# Reading a minibinder interface on a DinB-like protein, one change at a time

The target is a DinB-like domain-containing protein from Phycisphaerales bacterium; the sequence may be one domain of a longer protein. Everything here, the complexes as well as the verdicts on binding, comes from computation on predicted structures, and nothing has been measured at the bench.

Target sequence: MSPSTIPTPSEYRARPVDRLIPAYRSGVEQIDRRVLQLDAKQADTFFLPEASVGRWSCRVLLGHVADAELAYSHRMRRIAAEEHPVLASWDENAFVDAGLYARQPVAGSVALVHTLRLWTGEWLETLPPSAWERSALHPEFGSLTLHDVLATAVWHIEHHARFLALKLDRLLGPSA

The site has two main parts. One runs from Arg25 to Asp39, mostly helical, with the charged residues Glu29 and Arg33 beside the greasier Val28 and Leu36. The other starts in the loop at Arg103, Gln104 and Pro105 and continues into a helix carrying Ala107, Val110, Ala111, His114, Thr115 and Leu118. So a binder meets hydrophobic patches fringed by charge.

The binder is a 76-residue minibinder, and its second helix supplies most of the contacts. Each design below is compared with the reference, meaning the best design so far. A change stays only if its design replaces the reference.

Starting binder: MTPEEIVDSAWRNSGGNEKEFEYEGRPLLAYARSMALYYKERAGDPENRREYEWFDALLRLLEKKFPEVYRRRRRR

Folding the sequences together gives this model.
């Protein structure tokens, strides 16, 4: 799928839970393993806007995906356990600007995403139907249900995985 | 790239430094283990079985380089 036809978060929120949970659990398949072939210089290459593959290096992108996965897993668990929790937003650009990812091995970020999805995915299967309508308040997006957060998590990895593959194509050449 | 080429590349990228190779290699081992377990449970499908075999081969190579150090560390 080309970048110009990337599905929107609202399309994911329209999907039923019984389709979102399997997509969440299989999301580990979306991360292009060619990322393991990169040397440090390639992993830390930023891209020009004209390339239309996203500005961030592969290392930064995967670090962001790992931090986002941490946030989504925790948000879903809070919504399941607490009455209308108030969620925190976080500044992804501040994380990059602070250099948080500079020394983080790419494979470590991917391993963290996998571990969180395995742990969280098994737990999601245990939830009663009533859990999916429970909601939280996000300071920017307003009321979000557990369903909404799961949909966002599914969209997020698929979204960034497309950009990762495009970055890898530029760094290594297209897949054979 | 083959699993062997991935491990060789990681060694070259470490500049032949054992500490740097361990710093890069232990997360790579964690990734390989995670993916091997994921595909093993799904290996009824031939495509997933091929993915399992690839990640399992990578995992086995890395386990030879990084035996379970934390399990075998002596107490102080």
């Amino acid at each position: 799928m080309s970048p110009s036809t990337i599905p929107t978060p609202s399309e994911y929120r329209a999907r039923p839970v019984d389709r979102l949970i399997p997509a969440y659990r299989s999301g580990v398949e979306q991360i292009d393993r060619r990322v393991l072939q990169l040397d440090a210089k390639q992993a830390d290459t930023f891209f020009l806007p004209e390339a239309s593959v996203g500005r961030w290096s592969c290392r930064v992108l995967l670090g962001h995906v790992a931090d986002a996965e941490l946030a989504y897993s925790h948000r879903m668990r809070r919504i399941a356990a607490e009455e209308h929790p108030v969620l925190a937003s976080w500044d992804e650009n501040a994380f990059v600007d602070a250099g948080l990812y500079a020394r983080q091995p790419v494979a470590g970020s991917v391993a963290l995403v996998h571990t969180l999805r395995l742990w969280t995915g098994e737990w999601l299967e245990t939830l009663p139907p009533s859990a999916w309508e429970r909601s939280a308040l996000h300071p920017e997006f307003g009321s979000l249900t557990l369903h909404d957060v799961l949909a966002t998590a599914v969209w997020h990895i698929e979204h960034h995985a497309r950009f990762l593959a495009l970055k890898l194509d530029r760094l290594l050449g297209p897949s054979a | 790239m083959t699993p062997e080429e991935i491990v060789d590349s990681a060694w070259r990228n470490s500049g032949g430094n054992e500490k740097e190779f361990e710093y890069e290699g232990r997360p790579l081992l964690a990734y390989a283990r995670s993916m091997a377990l994921y595909y093993k449970e799904r290996a009824g499908d031939p495509e997933n079985r091929r993915e399992y075999e690839w990640f399992d081969a990578l995992l086995r190579l890395l386990e030879k380089k990084f035996p379970e150090v934390y399990r075998r560390r002596r107490r102080r």

## p.Met35Lys/Trp54Phe

According to the prediction, the p.Met35Lys/Trp54Phe variant binds the target far worse than the reference. In the reference, the binder's Met35, on helix 2, sits against the target's Val28 and His114, while Trp54, on helix 3, lies on the target's Arg33. With both changes the model can't place the binder reliably, so there are no new contacts to read. A likely factor is Lys35, which brings a charge to a spot where an uncharged side chain was touching Val28. The reference is unchanged.

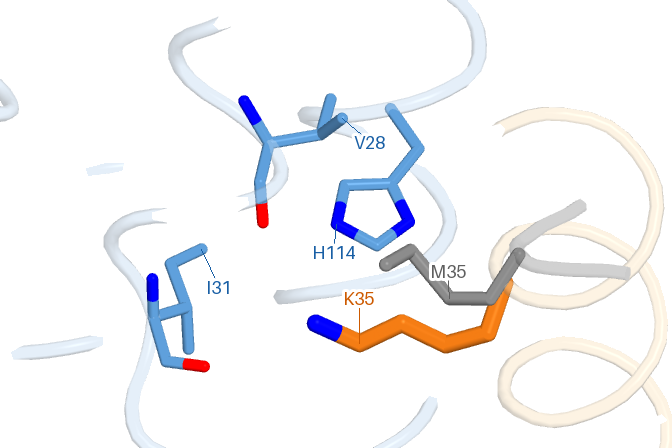
Binder p.Met35Lys with the target's Val28, Ile31 and His114, the variant laid onto the earlier design's pose; the old side chain is gray, the new one orange and the target's residues blue. In every panel, a dashed line is a polar contact in that particular model; the discussion ignores those that don't recur across predictions.

## p.Ser34Arg/Tyr39Glu

As long as p.Ser34Arg/Tyr39Glu is included, the binder is expected to underperform the reference by a wide margin. Both positions are on helix 2. Ser34 is a small side chain against the target's His114, and Tyr39 rests on the target's Glu29. The changed design has no trustworthy placement. Glu39 would put a negative charge near the negative Glu29, which probably hurts, though Arg34 may be just as much to blame. The reference stays as it was.

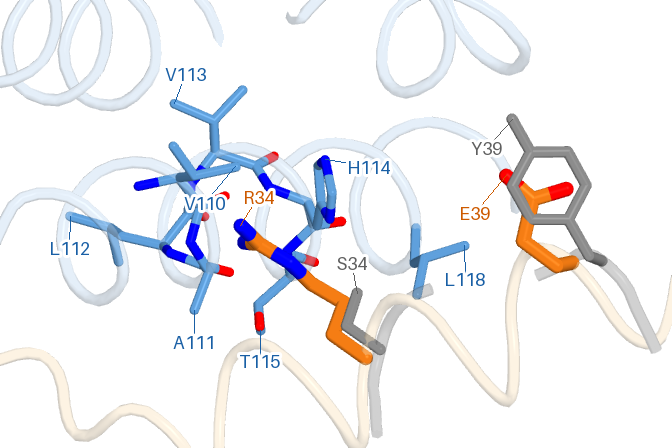
Binder p.Ser34Arg and p.Tyr39Glu with the target's Val110, Ala111, Leu112, Val113, His114, Thr115 and Leu118, the variant laid onto the earlier design's pose.

## p.Ser34Val

The p.Ser34Val variant's predicted grip on the target is tighter than before. This is a single change, so the gain belongs to it. Val34 still meets the target's His114, as Ser34 did, and the binder's Tyr31 now also reaches the target's Ala111. The probable reason is that valine offers more hydrophobic surface than serine on a helix face lined with residues such as Ala111 and Leu118. Val34 is carried forward in the new reference.

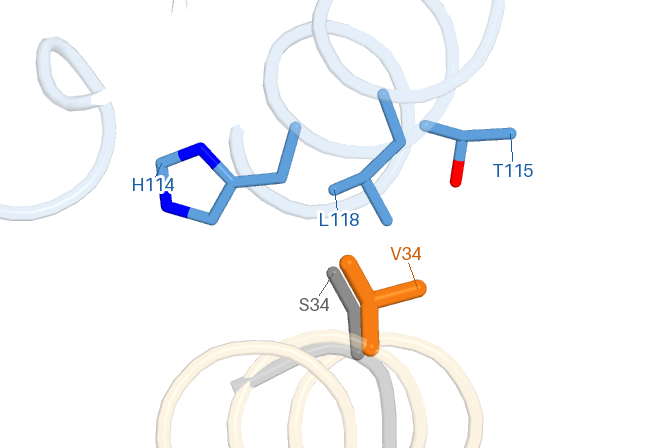
Binder p.Ser34Val with the target's His114, Thr115 and Leu118.

## p.Tyr38Lys

After p.Tyr38Lys, the binder is predicted to show a large loss in affinity relative to the reference. Tyr38, on helix 2, does two jobs: its ring packs against the target's Ser26, Val28 and Glu29, and it hydrogen-bonds to Glu29. With lysine there, the model no longer settles on a dependable pose. Lysine could in principle pair with Glu29, so charge alone doesn't look like the problem; losing the aromatic ring is the likelier one. Tyr38 stays.

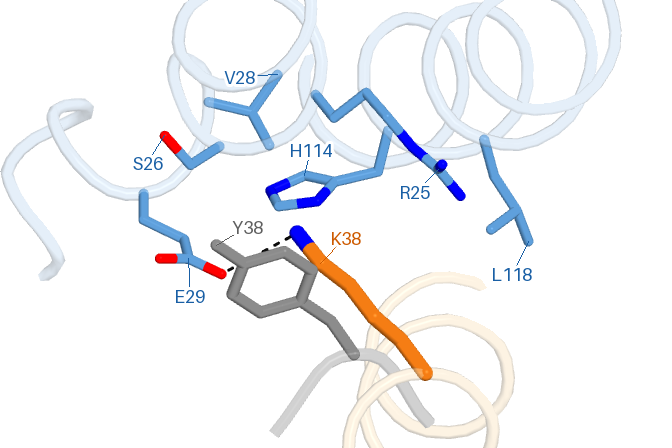
Binder p.Tyr38Lys with the target's Arg25, Ser26, Val28, Glu29, His114 and Leu118.

## p.Tyr23Gln

According to the prediction, the p.Tyr23Gln variant binds the target far worse than the reference. Tyr23, near the start of helix 2, hydrogen-bonds to the backbone of the target's Arg103 and packs on Arg103 and Pro105. Gln23 makes no lasting contact. Its neighborhood loosens too: the binder's Glu20 gives up its salt bridge with Arg103, Glu24 leaves Pro105, and Tyr31 leaves Ala111. Pro27 picks up Ala107, evidently not enough to compensate. Glutamine is polar but has no ring to lay on proline, which probably matters here. Tyr23 stays.

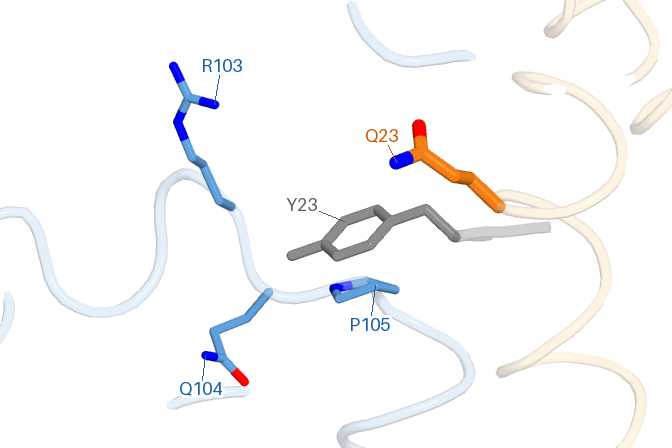
Binder p.Tyr23Gln with the target's Arg103, Gln104 and Pro105.

## p.Asn13Asp/Tyr39Asn

As long as p.Asn13Asp/Tyr39Asn is included, the binder is expected to fall far behind the reference. Asn13, on helix 1, touches the target's Asp39; the binder's own Tyr39, on helix 2, covers the target's Glu29. The model finds no convincing placement once both are changed. Asp13 would face a target aspartate, so like charges may repel, but the loss of the Tyr39 ring could contribute as well, and the pair can't be split. Neither change is kept.

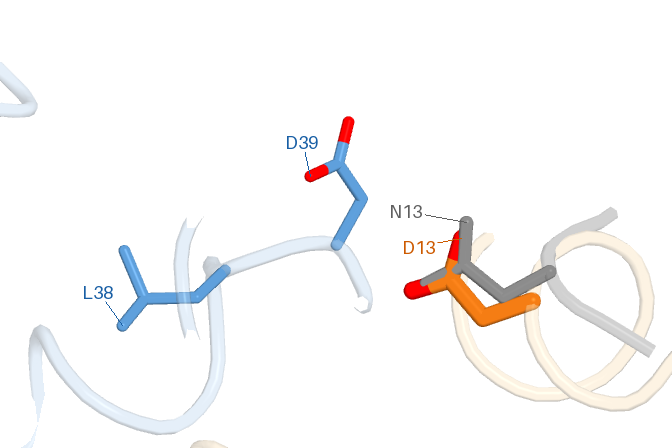
Binder p.Asn13Asp with the target's Leu38 and Asp39, the variant laid onto the earlier design's pose.

## p.Met1Tyr/Val34Gln

The p.Met1Tyr/Val34Gln variant's predicted grip on the target is much looser than before. Yet the new side chains do find partners. Tyr1, in the leading loop, packs on the target's Arg34 and Gln37, where Met1 touched only Gln37. The binder's Gln34 hydrogen-bonds to the target's Thr115 in place of Val34's packing on His114. The binder's Ser9 and Asn13 also gain contacts with Gln37, and Tyr31 gains a hydrogen bond to His114. Against that, Tyr31 leaves Leu36, Met35 leaves Val28, and Glu20 loses its salt bridge with Arg103. The design seems to trade hydrophobic packing for polar contacts, at a net cost. The reference keeps Met1 and Val34.

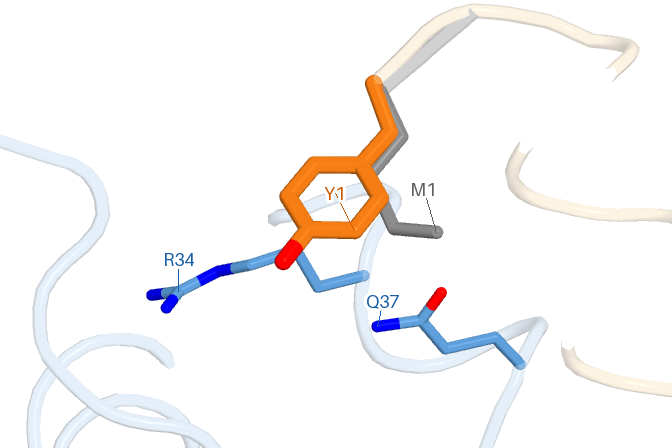
Binder p.Met1Tyr with the target's Arg34 and Gln37, the old binder laid onto the new pose.

## p.Pro27Ile/Glu51Lys

After p.Pro27Ile/Glu51Lys, the binder is predicted to show a large loss in affinity relative to the reference. Pro27, on helix 2, packs on the target's Pro105, and Glu51, on helix 3, forms a salt bridge with the target's Arg33. The model has no reliable pose for the changed design. Lys51 would set positive against positive at Arg33, a plausible cause, although Ile27 can't be cleared. Both original residues stay.

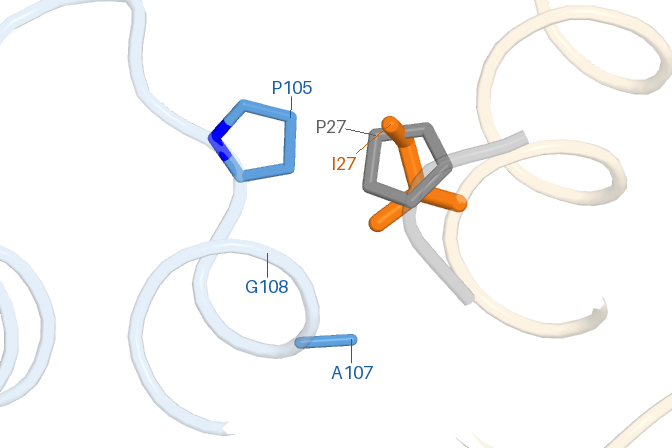
Binder p.Pro27Ile with the target's Pro105, Ala107 and Gly108.

## p.Tyr31Trp/Val34Leu

According to the prediction, the p.Tyr31Trp/Val34Leu variant binds the target far worse than the reference. Tyr31 is at the center of helix 2's contact face, against the target's Leu36, Val110, Ala111 and His114, with Val34 beside it on His114. Both replacements keep the hydrophobic character but are larger, and the predicted pose falls apart. Perhaps there is little spare room here; which of the two is at fault remains open. Tyr31 and Val34 stay.

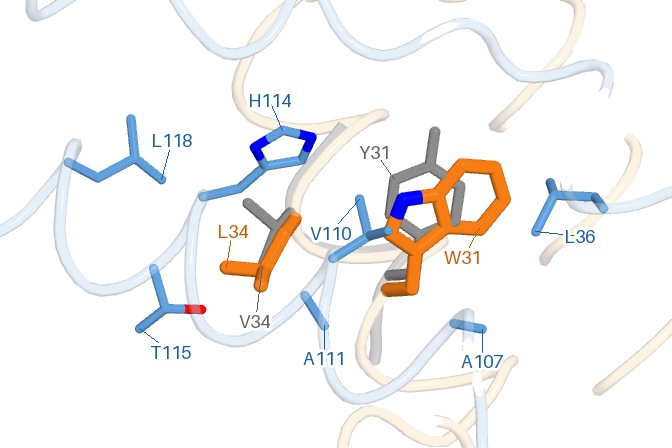
Binder p.Tyr31Trp and p.Val34Leu with the target's Leu36, Ala107, Val110, Ala111, His114, Thr115 and Leu118, the variant laid onto the earlier design's pose.

## p.Leu28Ile/Phe66Leu

As long as p.Leu28Ile/Phe66Leu is included, the binder is expected to outbind the reference. Ile28, on helix 2, packs on the target's Leu36 and Ala107 just as Leu28 did. Position 66, on helix 3, has no steady target contact before or after. Elsewhere Pro27 gains Ala107, while Tyr23 leaves Arg103, Glu24 leaves Pro105 and Tyr31 leaves Ala111. The contacts therefore don't explain the improvement, and the two changes share it. Both Ile28 and Leu66 go into the new reference.

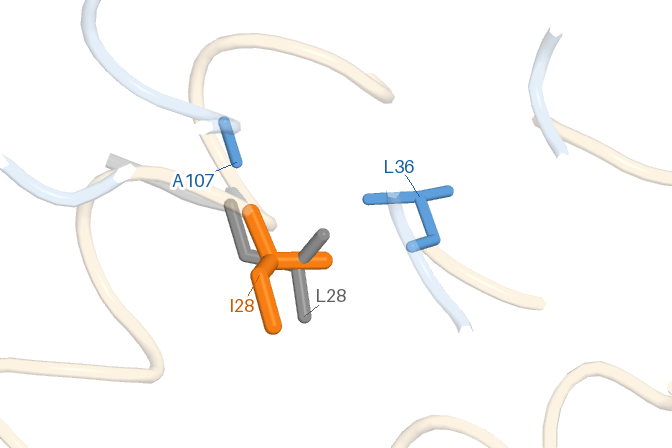
Binder p.Leu28Ile with the target's Leu36 and Ala107.

## p.Tyr38Phe/Glu51Asp

The p.Tyr38Phe/Glu51Asp variant's predicted grip on the target is looser than before. Phe38 still packs on the target's Ser26, Val28 and Glu29, but it lacks the hydroxyl, and the hydrogen bond to Glu29 goes with it. It also leaves Leu118, as does Val34. The binder's Tyr39 picks up a hydrogen bond to Glu29, and Asp51 keeps the salt bridge with Arg33. The missing hydroxyl is the natural suspect, though the shorter Asp51 came along and may share the cost. The reference keeps Tyr38 and Glu51.

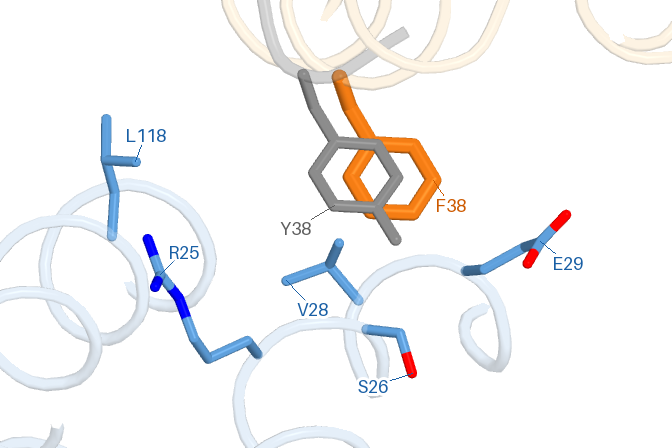
Binder p.Tyr38Phe with the target's Arg25, Ser26, Val28, Glu29 and Leu118.

## p.Asn13Gln/Trp54Leu

After p.Asn13Gln/Trp54Leu, the binder is predicted to show a large loss in affinity relative to the reference. Asn13 touches the target's Asp39, and Trp54 now packs on both Arg33 and Leu36. With the pair changed, the model offers no pose worth interpreting. Leucine has no aromatic ring to set against Arg33, which may be part of it, but Gln13 can't be ruled out. Both changes are dropped.

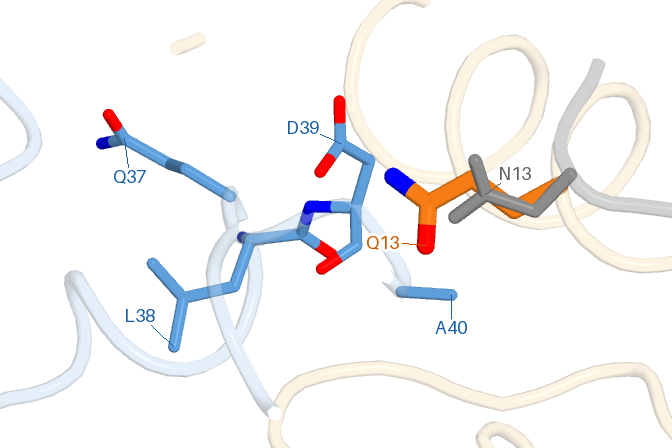
Binder p.Asn13Gln with the target's Gln37, Leu38, Asp39 and Ala40, the variant laid onto the earlier design's pose.

## p.Pro27Glu/Leu37Ala

According to the prediction, the p.Pro27Glu/Leu37Ala variant binds the target worse than the reference. Pro27 packs on the target's Pro105 and Ala107; Glu27 touches Pro105 and Gly108 instead. Leu37, also on helix 2, has no steady target contact, and neither does Ala37. A charged side chain gains little from a proline and a glycine, which may explain some of the drop, but a contribution from position 37 can't be excluded. Pro27 and Leu37 stay.

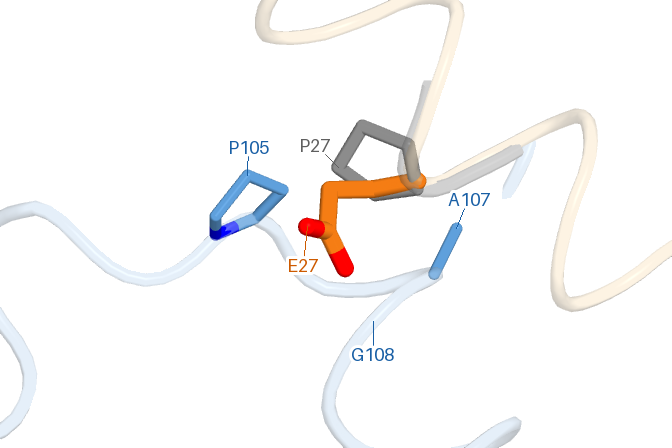
Binder p.Pro27Glu with the target's Pro105, Ala107 and Gly108.

## p.Asn48Lys/Trp54Phe

As long as p.Asn48Lys/Trp54Phe is included, the binder is expected to outbind the reference. Both positions are on helix 3. Asn48 has no steady contact, whereas Lys48 forms a salt bridge with the target's Glu29. Phe54 keeps the packing on Arg33 but gives up Leu36, and Tyr31 regains Ala111. Pairing a positive side chain with Glu29 is the likeliest source of the gain, though the changes weren't separated. Lys48 and Phe54 join the new reference.

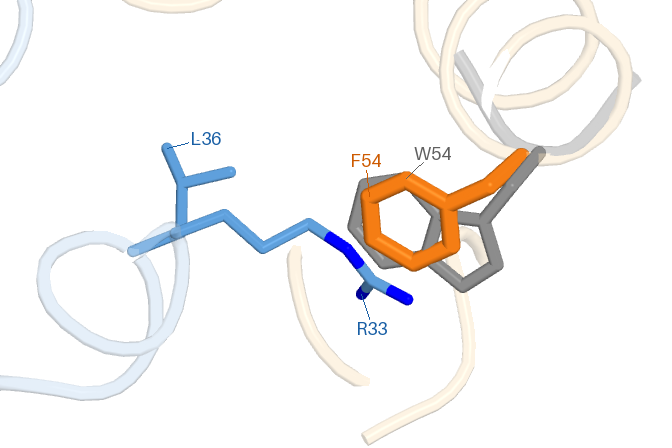
Binder p.Trp54Phe with the target's Arg33 and Leu36.

## p.Tyr31His/Phe54Trp

The p.Tyr31His/Phe54Trp variant's predicted grip on the target is much looser than before. Tyr31 spans the target's Leu36, Ala107, Val110, Ala111 and His114; His31 holds on to only Leu36 and Val110. Trp54 packs on Arg33 and recovers Leu36, while Pro27 loses Gly108. Histidine is smaller and more polar than tyrosine, so it probably covers this hydrophobic patch poorly. Tyr31 and Phe54 remain in the reference.

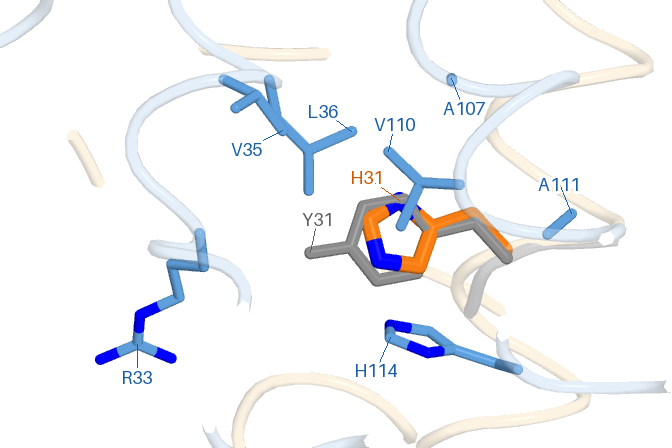
Binder p.Tyr31His with the target's Arg33, Val35, Leu36, Ala107, Val110, Ala111 and His114.

## p.Tyr23Arg/Tyr38Trp

After p.Tyr23Arg/Tyr38Trp, the binder is predicted to show rough parity in affinity with the reference. Arg23 makes no steady contact, so the hydrogen bond to Arg103's backbone and the packing on Pro105 are gone. Trp38 keeps a hydrogen bond to the target's Glu29 and packs on Arg25, Ser26, Glu29, His114 and Leu118. Val34 gains Ala111, while Pro27, Ile28 and Tyr31 each lose a contact. The large aromatic surface of Trp38 may be offsetting the loss at 23, but only the pair was tested. The reference is retained.

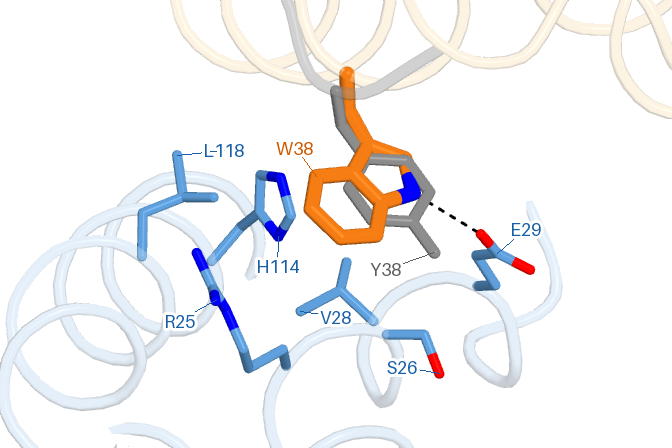
Binder p.Tyr38Trp with the target's Arg25, Ser26, Val28, Glu29, His114 and Leu118.

## p.Pro27Gly/Phe55Tyr

According to the prediction, the p.Pro27Gly/Phe55Tyr variant binds the target worse than the reference. Pro27 packs on the target's Pro105, Ala107 and Gly108. Gly27, with no side chain, only grazes Ala107, Gly108 and Ala111. Tyr55, on helix 3, packs on Arg33 just as Phe55 does. Asn13 gains Asp39 and Tyr23 gains Arg103, but Tyr31 loses Ala111. The lost surface at 27 looks like the main cost, with some doubt because Tyr55 came too. Pro27 and Phe55 stay.

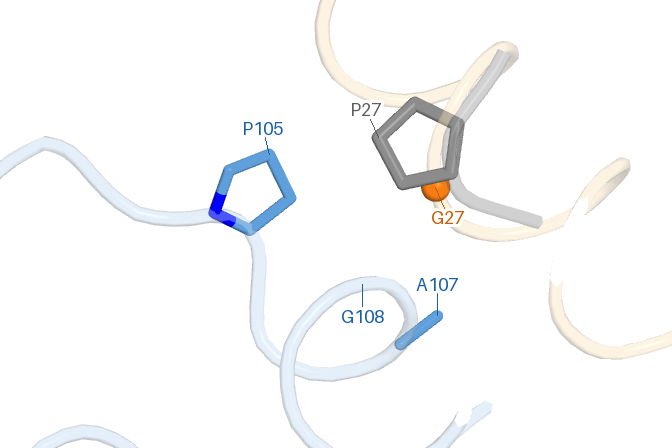
Binder p.Pro27Gly with the target's Pro105, Ala107 and Gly108.

## p.Tyr39Gln/Leu58Tyr

As long as p.Tyr39Gln/Leu58Tyr is included, the binder is expected to underperform the reference by a wide margin. Tyr39 packs on the target's Glu29, and Leu58, on helix 3, just brushes Leu36. The changed design has no dependable pose. Gln39 gives up the aromatic ring, and Tyr58 is bulkier than leucine; either could be responsible. Neither is kept.

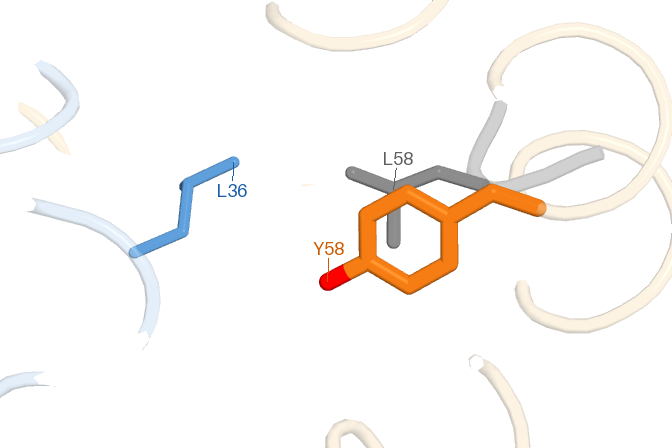
Binder p.Leu58Tyr with the target's Leu36, the variant laid onto the earlier design's pose.

## The best design

The overall best is the reference carrying p.Leu28Ile/Ser34Val/Asn48Lys/Trp54Phe/Phe66Leu, predicted to bind far better than the starting binder.

Final binder: MTPEEIVDSAWRNSGGNEKEFEYEGRPILAYARVMALYYKERAGDPEKRREYEFFDALLRLLEKKLPEVYRRRRRR

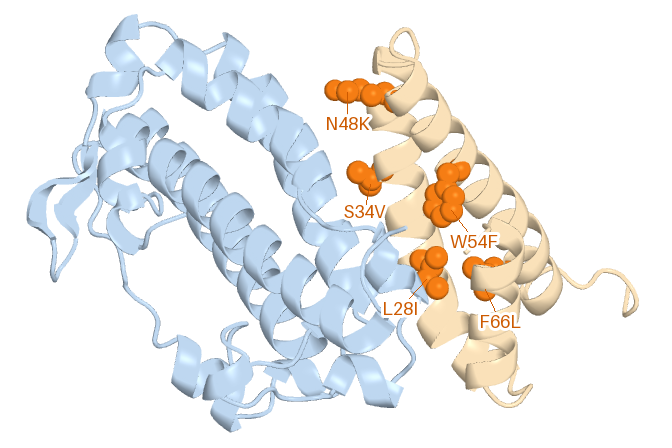
The whole final complex, with the target in pale blue, the binder in pale orange and the side chains that differ from the start as orange spheres.

## What this target wants from a binder

The predictions favor a second helix that presents a hydrophobic, partly aromatic face. Tyr31 is at its center, across Leu36, Ala107, Val110, Ala111 and His114, and neither tryptophan nor histidine does well there, each tested with a partner. Position 34 favors a compact hydrophobic residue: valine beats serine on its own, while designs with arginine, glutamine or leucine fall well behind, again with partners. Isoleucine at 28 is compatible with the Leu36 and Ala107 patch, but its own share of the gain is unknown.

Around Glu29, the predictions favor an aromatic residue at 38 that can also hydrogen-bond. Lysine alone fails badly there, phenylalanine arrives in a weaker pair, and tryptophan in a pair that holds level. Tyr39 is best left alone, since every design replacing it with a polar or acidic residue drops sharply, though never as a single change. Lys48 adds a sensible opposite charge.

At the Pro105 end, Tyr23 and Pro27 are worth keeping. Glutamine at 23 is costly by itself, and arginine there makes no contact, even though its design holds level. Isoleucine, glutamate and glycine at 27 all appear in weaker designs. At Arg33, an acidic residue at 51 and aromatic residues at 54 and 55 fit the chemistry.

What to avoid, on these predictions, is charge placed in the hydrophobic face, like charges set against Glu29, Asp39 or Arg33, and extra bulk near Tyr31 and Val34. Several of these lessons rest on paired changes, so single changes at 13, 35, 39 and 51 would be the most informative next tests.